# Side-chain swaps in a nanobody against a Streptomycetaceae ABM domain-containing protein

The target was an ABM domain-containing protein from Streptomycetaceae.

Target sequence: MAIFMHASLPGVTTAQYDALNAELQALPGDTYAGCLTHVCVPSASGLEVFDLWESQQAMDDFFARMMPVAERQNMTPSGEPPTVSEVHHHWMAGG

Starting nanobody: QVQLVESGGGMVQPGGSLRLSCAASGFDLGYYFMSWVRRAPGKGPEWVSTIRFLSGTTSYADSVKGRFTISRDNAKNTLYLQMNSLKPEDTALYYCARLVKTGDKLEPDHWGQGTQVTVSS

Predicted starting complex, target first:
Amino acid sequence: MAIFMHASLPGVTTAQYDALNAELQALPGDTYAGCLTHVCVPSASGLEVFDLWESQQAMDDFFARMMPVAERQNMTPSGEPPTVSEVHHHWMAGG
Amino acid sequence: QVQLVESGGGMVQPGGSLRLSCAASGFDLGYYFMSWVRRAPGKGPEWVSTIRFLSGTTSYADSVKGRFTISRDNAKNTLYLQMNSLKPEDTALYYCARLVKTGDKLEPDHWGQGTQVTVSS
């Protein structure tokens, strides 16, 4: 079952986000396995992340890969936990 | 500074129950896969149960299914293992572990010192 995730990253800058993603992309294997769409936008308090995942398992597996990297970069979670919704329908124009 | 401290072990007769606790500090255990692992005398480590980040989906070794229940209380930053219908073969040192994923493998990166469970008449 596909899921939609929203996470707020208060106090996180685009430079910090880019550094995290650079290291995640350098990990062996397919770090983002099961991610269908990823969007990161600036907000007044930091960043907002919106993901579409093939399954809850794919998202959980990604967090298990991402969290030790985030810890090493001093990006431990703060604020509200991510929210997750079951997806009724998704599609992309042109594809 | 990541610490895991297990407690709640003891001696119990076959058929009895115990509830193990694992107090976490230095991190928020709700953001990690957490696991119980046991080591019986003279044996290597045996995986018992895992609870997943976010979904809270649980899994169990076949030897404990239906008897053991893993849970957590994120407000108390504590992991639990409810053990019912205990058998002598459940006698072991029980460890709480925090898991991370390296490639395709889910592996512990921190453990506690363990709490002893002894099931005997």

All structures were predicted, and every binding outcome was computed from their interfaces rather than measured.

## F33D

The first mutant put aspartate in place of the nanobody's F33, a CDR1 ring resting on target D60 and A64. Predicted affinity hardly moved, and the starting design remained the reference, the base for further swaps.

D33 only grazed those residues. Binder R52 traded its salt bridge to target D60 for other contacts with that residue, and binder K101 lost its bridge to target D61. New contacts may have offset the losses.

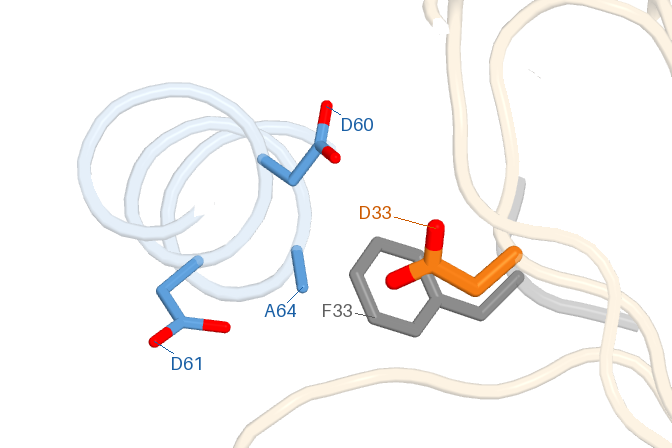
F33D is shown with the old side chain in gray, the new one in orange, and target D60, D61 and A64 in blue. These views use one predicted model apiece and draw its polar contacts as dashes; only those that persist from model to model count as bonds in the text.

## S55Y and R98I

In CDR2, S55 lay against target Q56 and hydrogen-bonded to D60, while R98 in CDR3 formed a salt bridge with target E71. Swapping them for tyrosine and isoleucine, respectively, put the mutant far behind in the prediction.

It could not be placed reliably on the target. Either lost polar contact could have mattered, as could the tyrosine's bulk.

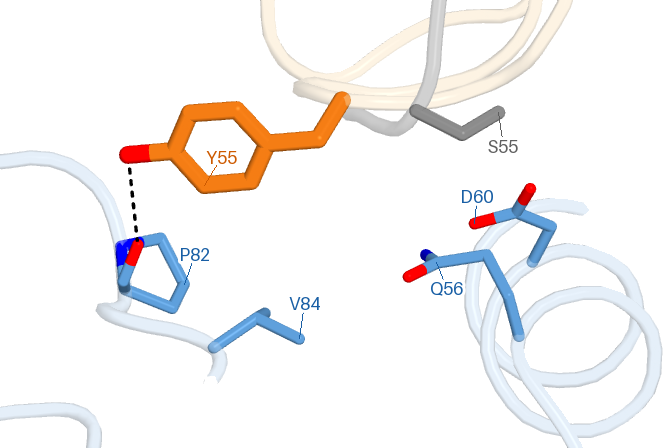
S55Y is shown near target Q56, D60, P82 and V84.

## L54P

Proline replaced L54, a CDR2 residue touching target M59 and V84. Predicted affinity rose sharply, and this mutant became the reference.

P54 sat against target M59, D60, F63 and P82, and its binder neighbors engaged D60 further, R52 by packing and S55 through a backbone hydrogen bond. Proline restricts the backbone, so it may have held CDR2 in a shape suited to this helical surface.

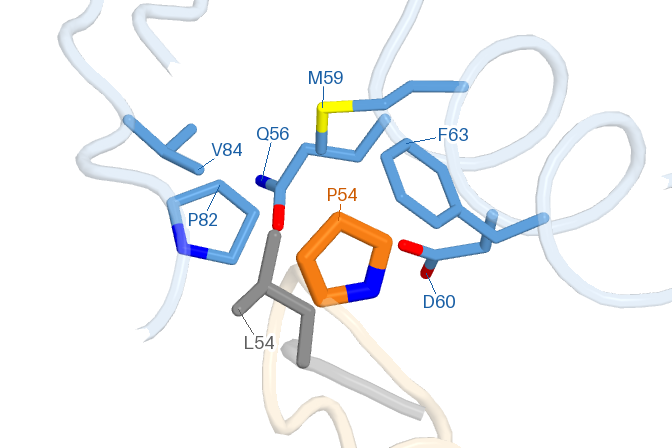
L54P is shown among target M59, D60, F63, P82 and V84.

## F53R

This swap put arginine at CDR2 position 53, where phenylalanine leaned on target F63 and P82. The mutant scored far below the reference.

R53 merely brushed target D60, F63 and P81, although binder Y31 gained contacts with target E80 and P81. A flexible, charged side chain was probably a poor substitute for a ring on this nonpolar patch.

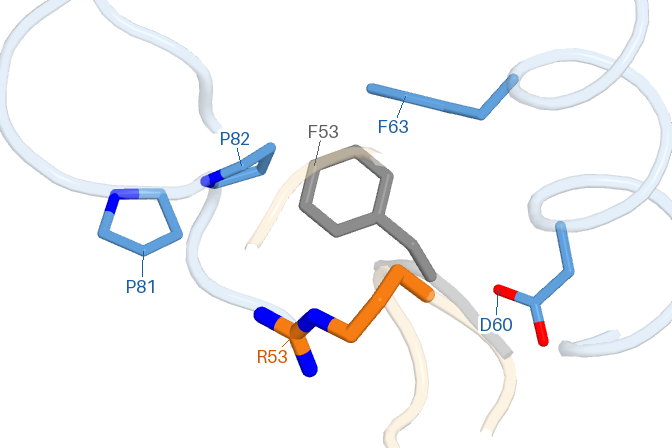
F53R is shown beside target D60, F63, P81 and P82.

## Y32S and F53V

Serine replaced Y32 in CDR1, which touched target M67 and hydrogen-bonded to E71, and valine replaced binder F53 over target F63 and P82. The predicted effect was negative.

S32 made no lasting contact, and V53 scarcely reached target D60 and F63. The shorter side chains likely left nonpolar surface uncovered despite added contacts from binder Y31, but their separate costs were unknown.

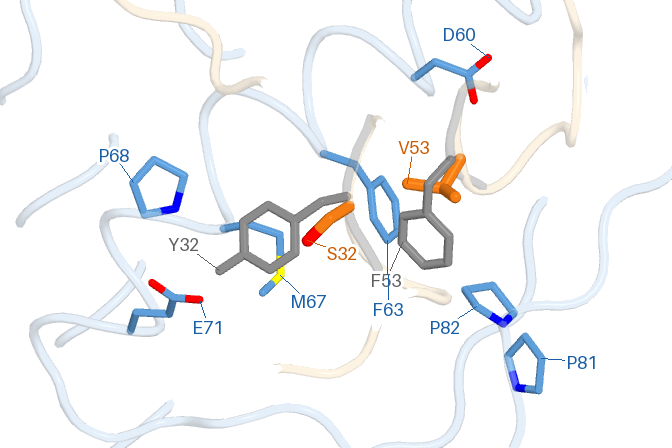
Y32S and F53V are shown with target F63, M67, E71 and P82.

## R52H and G103Y

R52 in CDR2, which hydrogen-bonded to target Q57 and formed a salt bridge with D60, became histidine. G103 in CDR3, whose backbone bonded to target R65, became tyrosine. Together the swaps were predicted to impair binding.

H52 offered only a hydrogen bond to target D60. Binder Y103 kept the backbone bond and reached target P28 and G29, so the loss of arginine's reach and charge may have outweighed the added packing.

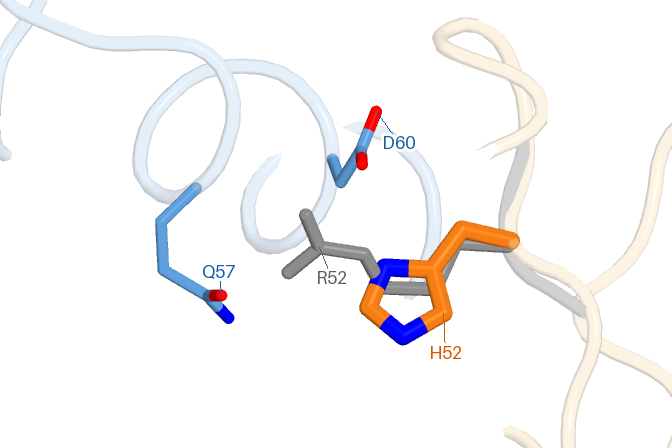
R52H is shown next to target Q57 and D60.

## Y31I, F53M and S55N

In CDR1, Y31 touched target M67 and P77 and bonded to the backbone of G79. Binder F53 covered target F63 and P82, and binder S55 met target Q56 and D60. With isoleucine, methionine and asparagine in their respective places, predicted affinity fell steeply.

No dependable bound arrangement emerged, leaving no contacts to show which swap was responsible.

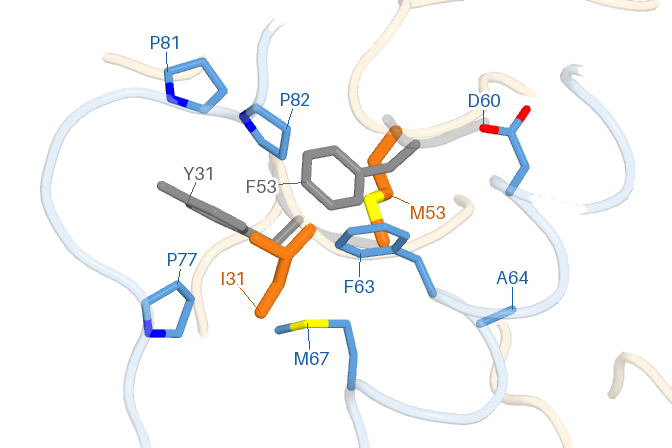
Y31I and F53M are overlaid on the reference pose near target F63, M67, P77 and P82.

## F33L

Leucine took the place of binder F33 against target D60 and A64. This mutant came out behind in the prediction.

L33 retained only a glancing contact with target A64. Lost packing was an incomplete explanation, since aspartate had also lost it without a penalty, albeit in the starting design.

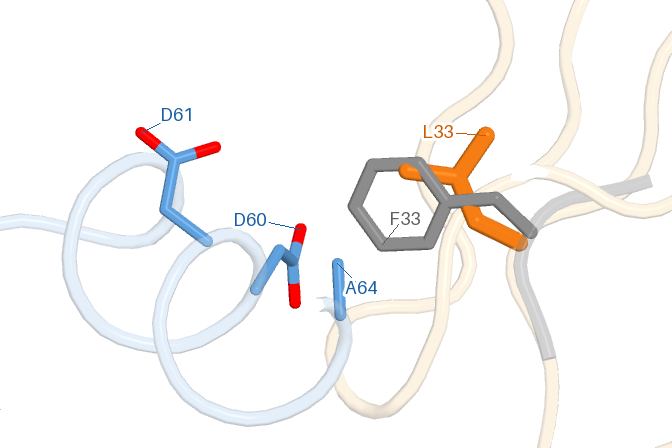
F33L is shown with target D60, D61 and A64.

## S55Q

Binder S55, which touched target Q56 and held D60 through both side-chain and backbone hydrogen bonds, was lengthened to glutamine. The predicted effect was strongly negative.

The binding position became uncertain, as in the earlier mutants that enlarged S55, but here that swap alone sufficed. The site probably needed a small side chain able to hydrogen-bond at close range.

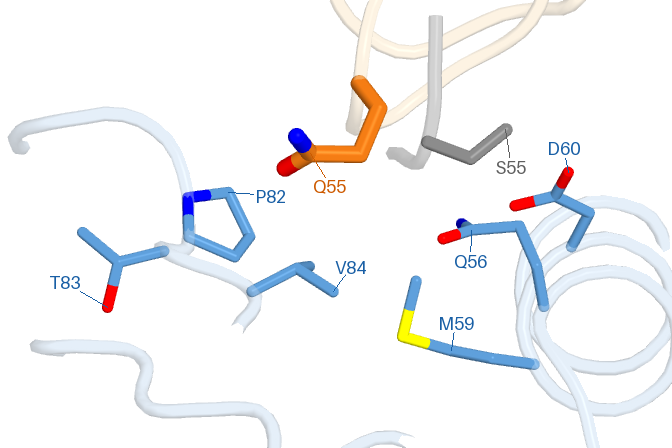
S55Q is shown near target Q56, M59, D60 and V84.

## Y31I and S55H

Isoleucine replaced binder Y31 beside target M67, P77 and G79, while histidine replaced binder S55 beside target Q56 and D60. The pair scored far below the reference.

Again the complex could not be modelled with confidence. Crowding at position 55 was a plausible cause, which left the effect of Y31I unresolved.

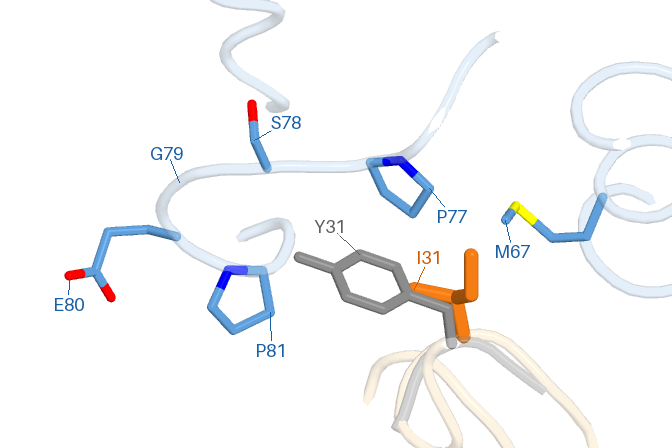
Y31I is overlaid on the reference pose beside target M67, P77, G79 and P81.

## Y32F and T102Y

Y32F removed the hydroxyl from a binder ring that touched target M67 and bonded to E71. T102Y enlarged a CDR3 residue with no consistent target contact. The mutant came out ahead in the prediction, and both swaps entered the reference.

F32 stayed on target M67, while binder Y102 reached L27 and P28 in a target loop. The hydrogen bond to E71 appeared dispensable in this pairing. The new loop contact may have helped, though neither swap was tried alone.

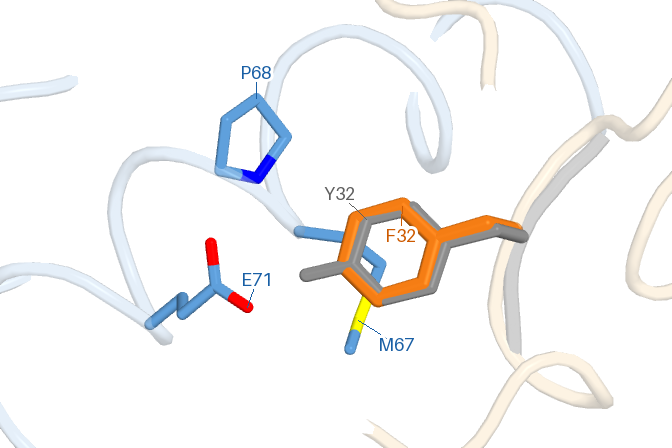
Y32F is shown with target M67, P68 and E71.

## K101I

K101 in CDR3 lay along target D61, A64 and R65, forming a salt bridge with D61 and a backbone-to-backbone hydrogen bond with A64. Swapping it for isoleucine left predicted binding about level, so the reference kept lysine.

I101 preserved the packing and backbone bond. Removing the charge ended both the attraction to target D61 and a likely repulsion from R65, effects that may have cancelled.

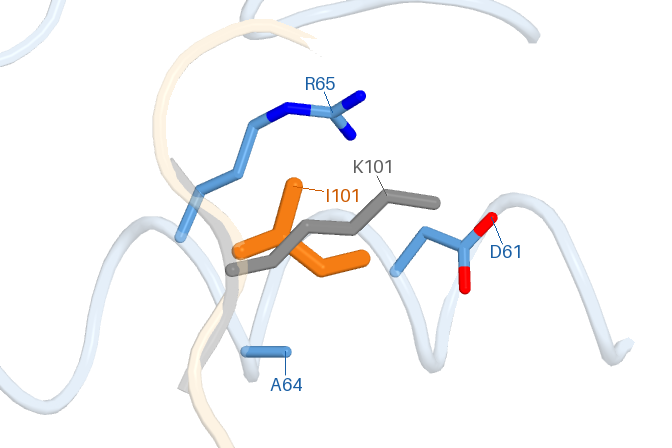
K101I is shown against target D61, A64 and R65.

## F33A, K101A and Y102V

This mutant trimmed three binder side chains: F33 on target D60 and A64, K101 along target D61, A64 and R65, and Y102 on target L27 and P28. Predicted affinity fell.

A33 and V102 had no stable hold on the target, while A101 kept its backbone bond and some packing. Binder G103 and D104 also lost their links to target R65. The cost may have been spread across these losses.

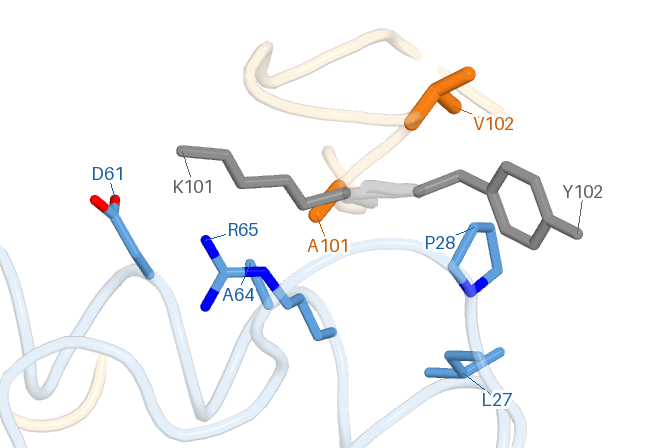
K101A and Y102V are shown with target L27, P28, D61, A64 and R65.

## F32W, F33W and V100I

Tryptophans replaced binder F32, on target M67, and binder F33, on target D60 and A64. In CDR3, isoleucine replaced V100, which touched target P68. The combination was predicted to improve binding and became the reference.

W32 spread across target M67, P68 and E71. Binder W33 kept its packing and added a hydrogen bond to the backbone of target D60, while I100 stayed on target P68. Tryptophan's broad ring and NH donor plausibly suited this helical face, but no single swap could be credited.

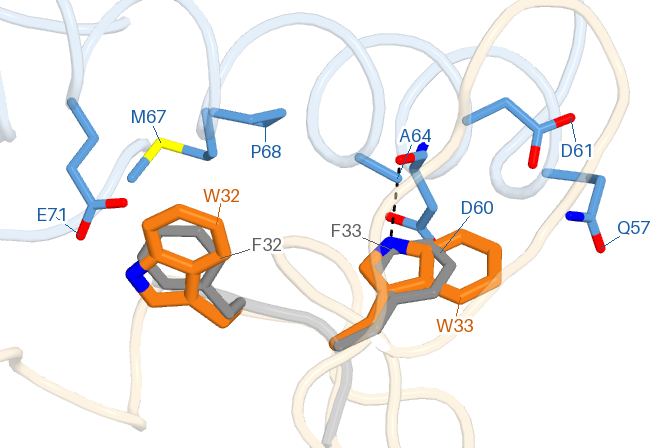
F32W and F33W are shown along target D60, A64, M67, P68 and E71.

## W33R, F53N and P54I

These swaps altered binder W33 on target D60 and A64, binder F53 on target F63 and P82, and binder P54 on target M59, D60 and F63. The mutant fell far behind in the prediction.

It had no well-defined placement on the target. Removing two aromatic rings and the proline at once may have disrupted both packing and loop shape.

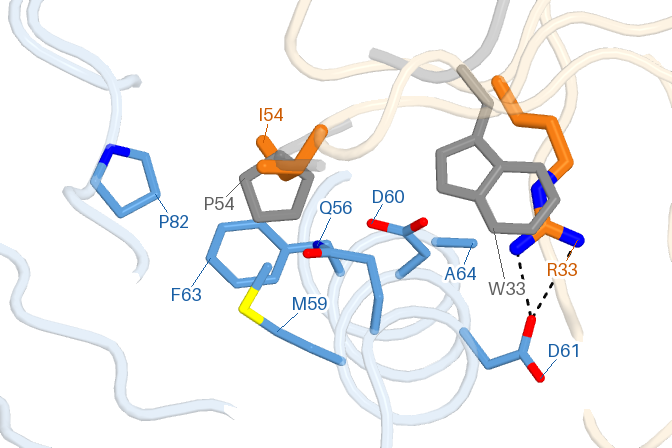
W33R and P54I are shown near target M59, D60, F63 and A64.

## F53W

Binder F53, resting on target F63 and P82, grew to tryptophan. The mutant scored about even with the reference and was not carried forward.

W53 kept both contacts and also reached target M67. Given the earlier mutants at this position, an aromatic ring seemed to matter more than extra size.

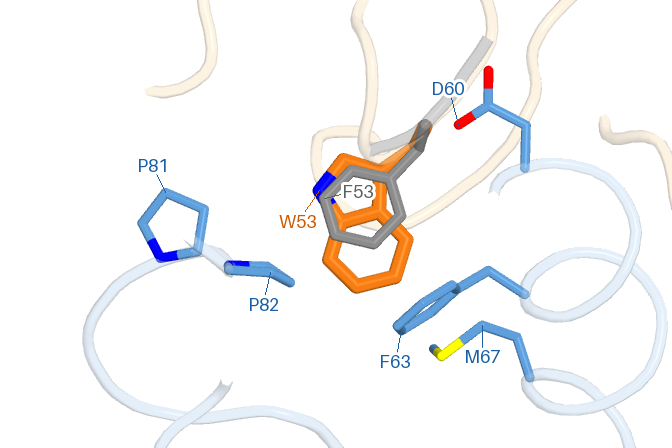
F53W is shown beside target F63, M67 and P82.

## T57D

Aspartate replaced T57, a CDR2 residue hydrogen-bonded to target Q56. The predicted effect was roughly neutral, and the reference kept threonine.

D57 lost that bond and sat near the like charge of target D60. These contacts did not explain why the swap was tolerated.

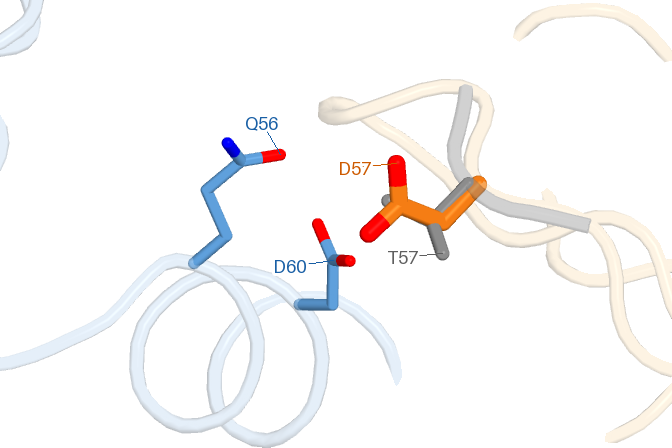
T57D is shown with target Q56 and D60.

## R52W

Binder R52 lay against target Q57 and D60, with a hydrogen bond to the former and a salt bridge to the latter. Changing it to tryptophan lowered predicted affinity.

W52 touched both residues but made neither polar interaction. Packing alone apparently could not replace arginine's combined bonds, although F33D had lost the salt bridge without an overall cost.

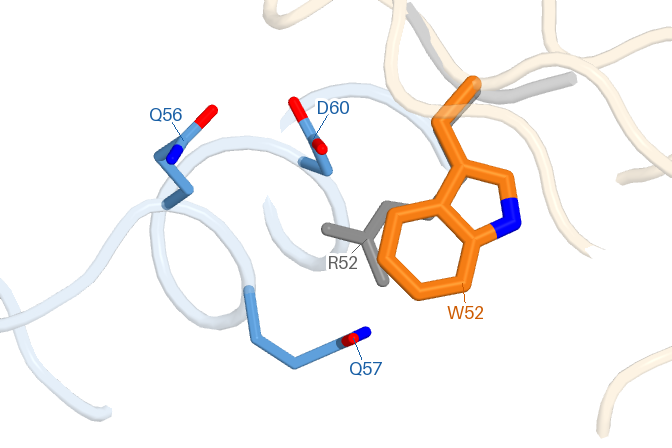
R52W is shown near target Q56, Q57 and D60.

## The resulting design and what the predictions favor

The best design carried Y32W, F33W, L54P, V100I and T102Y. It came out far ahead of the starting nanobody in the prediction, with a confidently modelled interface.

Final nanobody: QVQLVESGGGMVQPGGSLRLSCAASGFDLGYWWMSWVRRAPGKGPEWVSTIRFPSGTTSYADSVKGRFTISRDNAKNTLYLQMNSLKPEDTALYYCARLIKYGDKLEPDHWGQGTQVTVSS

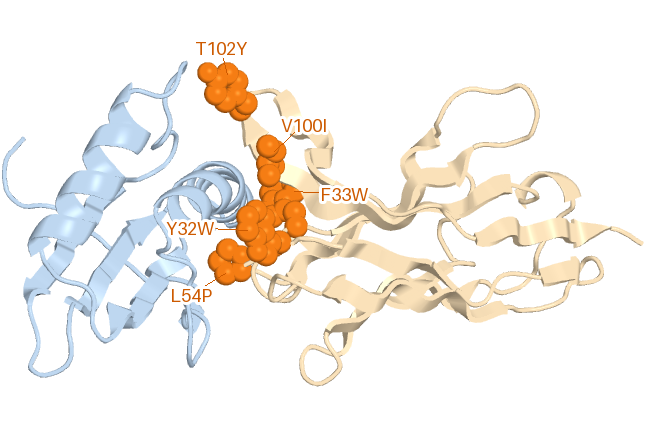
The whole final complex is shown with the target in pale blue, the binder in pale orange, and side chains that differ from the start as orange spheres.

In the binder's CDR2, the predictions favor arginine at 52 for target Q57 and D60, an aromatic ring at 53 for F63 and P82, proline at 54 against M59, D60 and F63, and a small serine at 55 bonded to D60. Proline gave the only gain traceable to a single swap.

In CDR1 and CDR3, they favor tryptophans at 32 and 33 along the target's helical face, a branched nonpolar residue at 100 on target P68, and tyrosine at 102 on target L27 and P28, all supported by combined swaps. Binder Y31 and R98 kept contacts with the target's P77 loop and E71, respectively, but were never changed alone. Binder positions 57 and 101 each tolerated a change in charge.

The predictions argue against enlarging binder S55, putting arginine or other nonaromatic residues at 53, using leucine at 33, or giving up the polar bonds of R52 for bulk.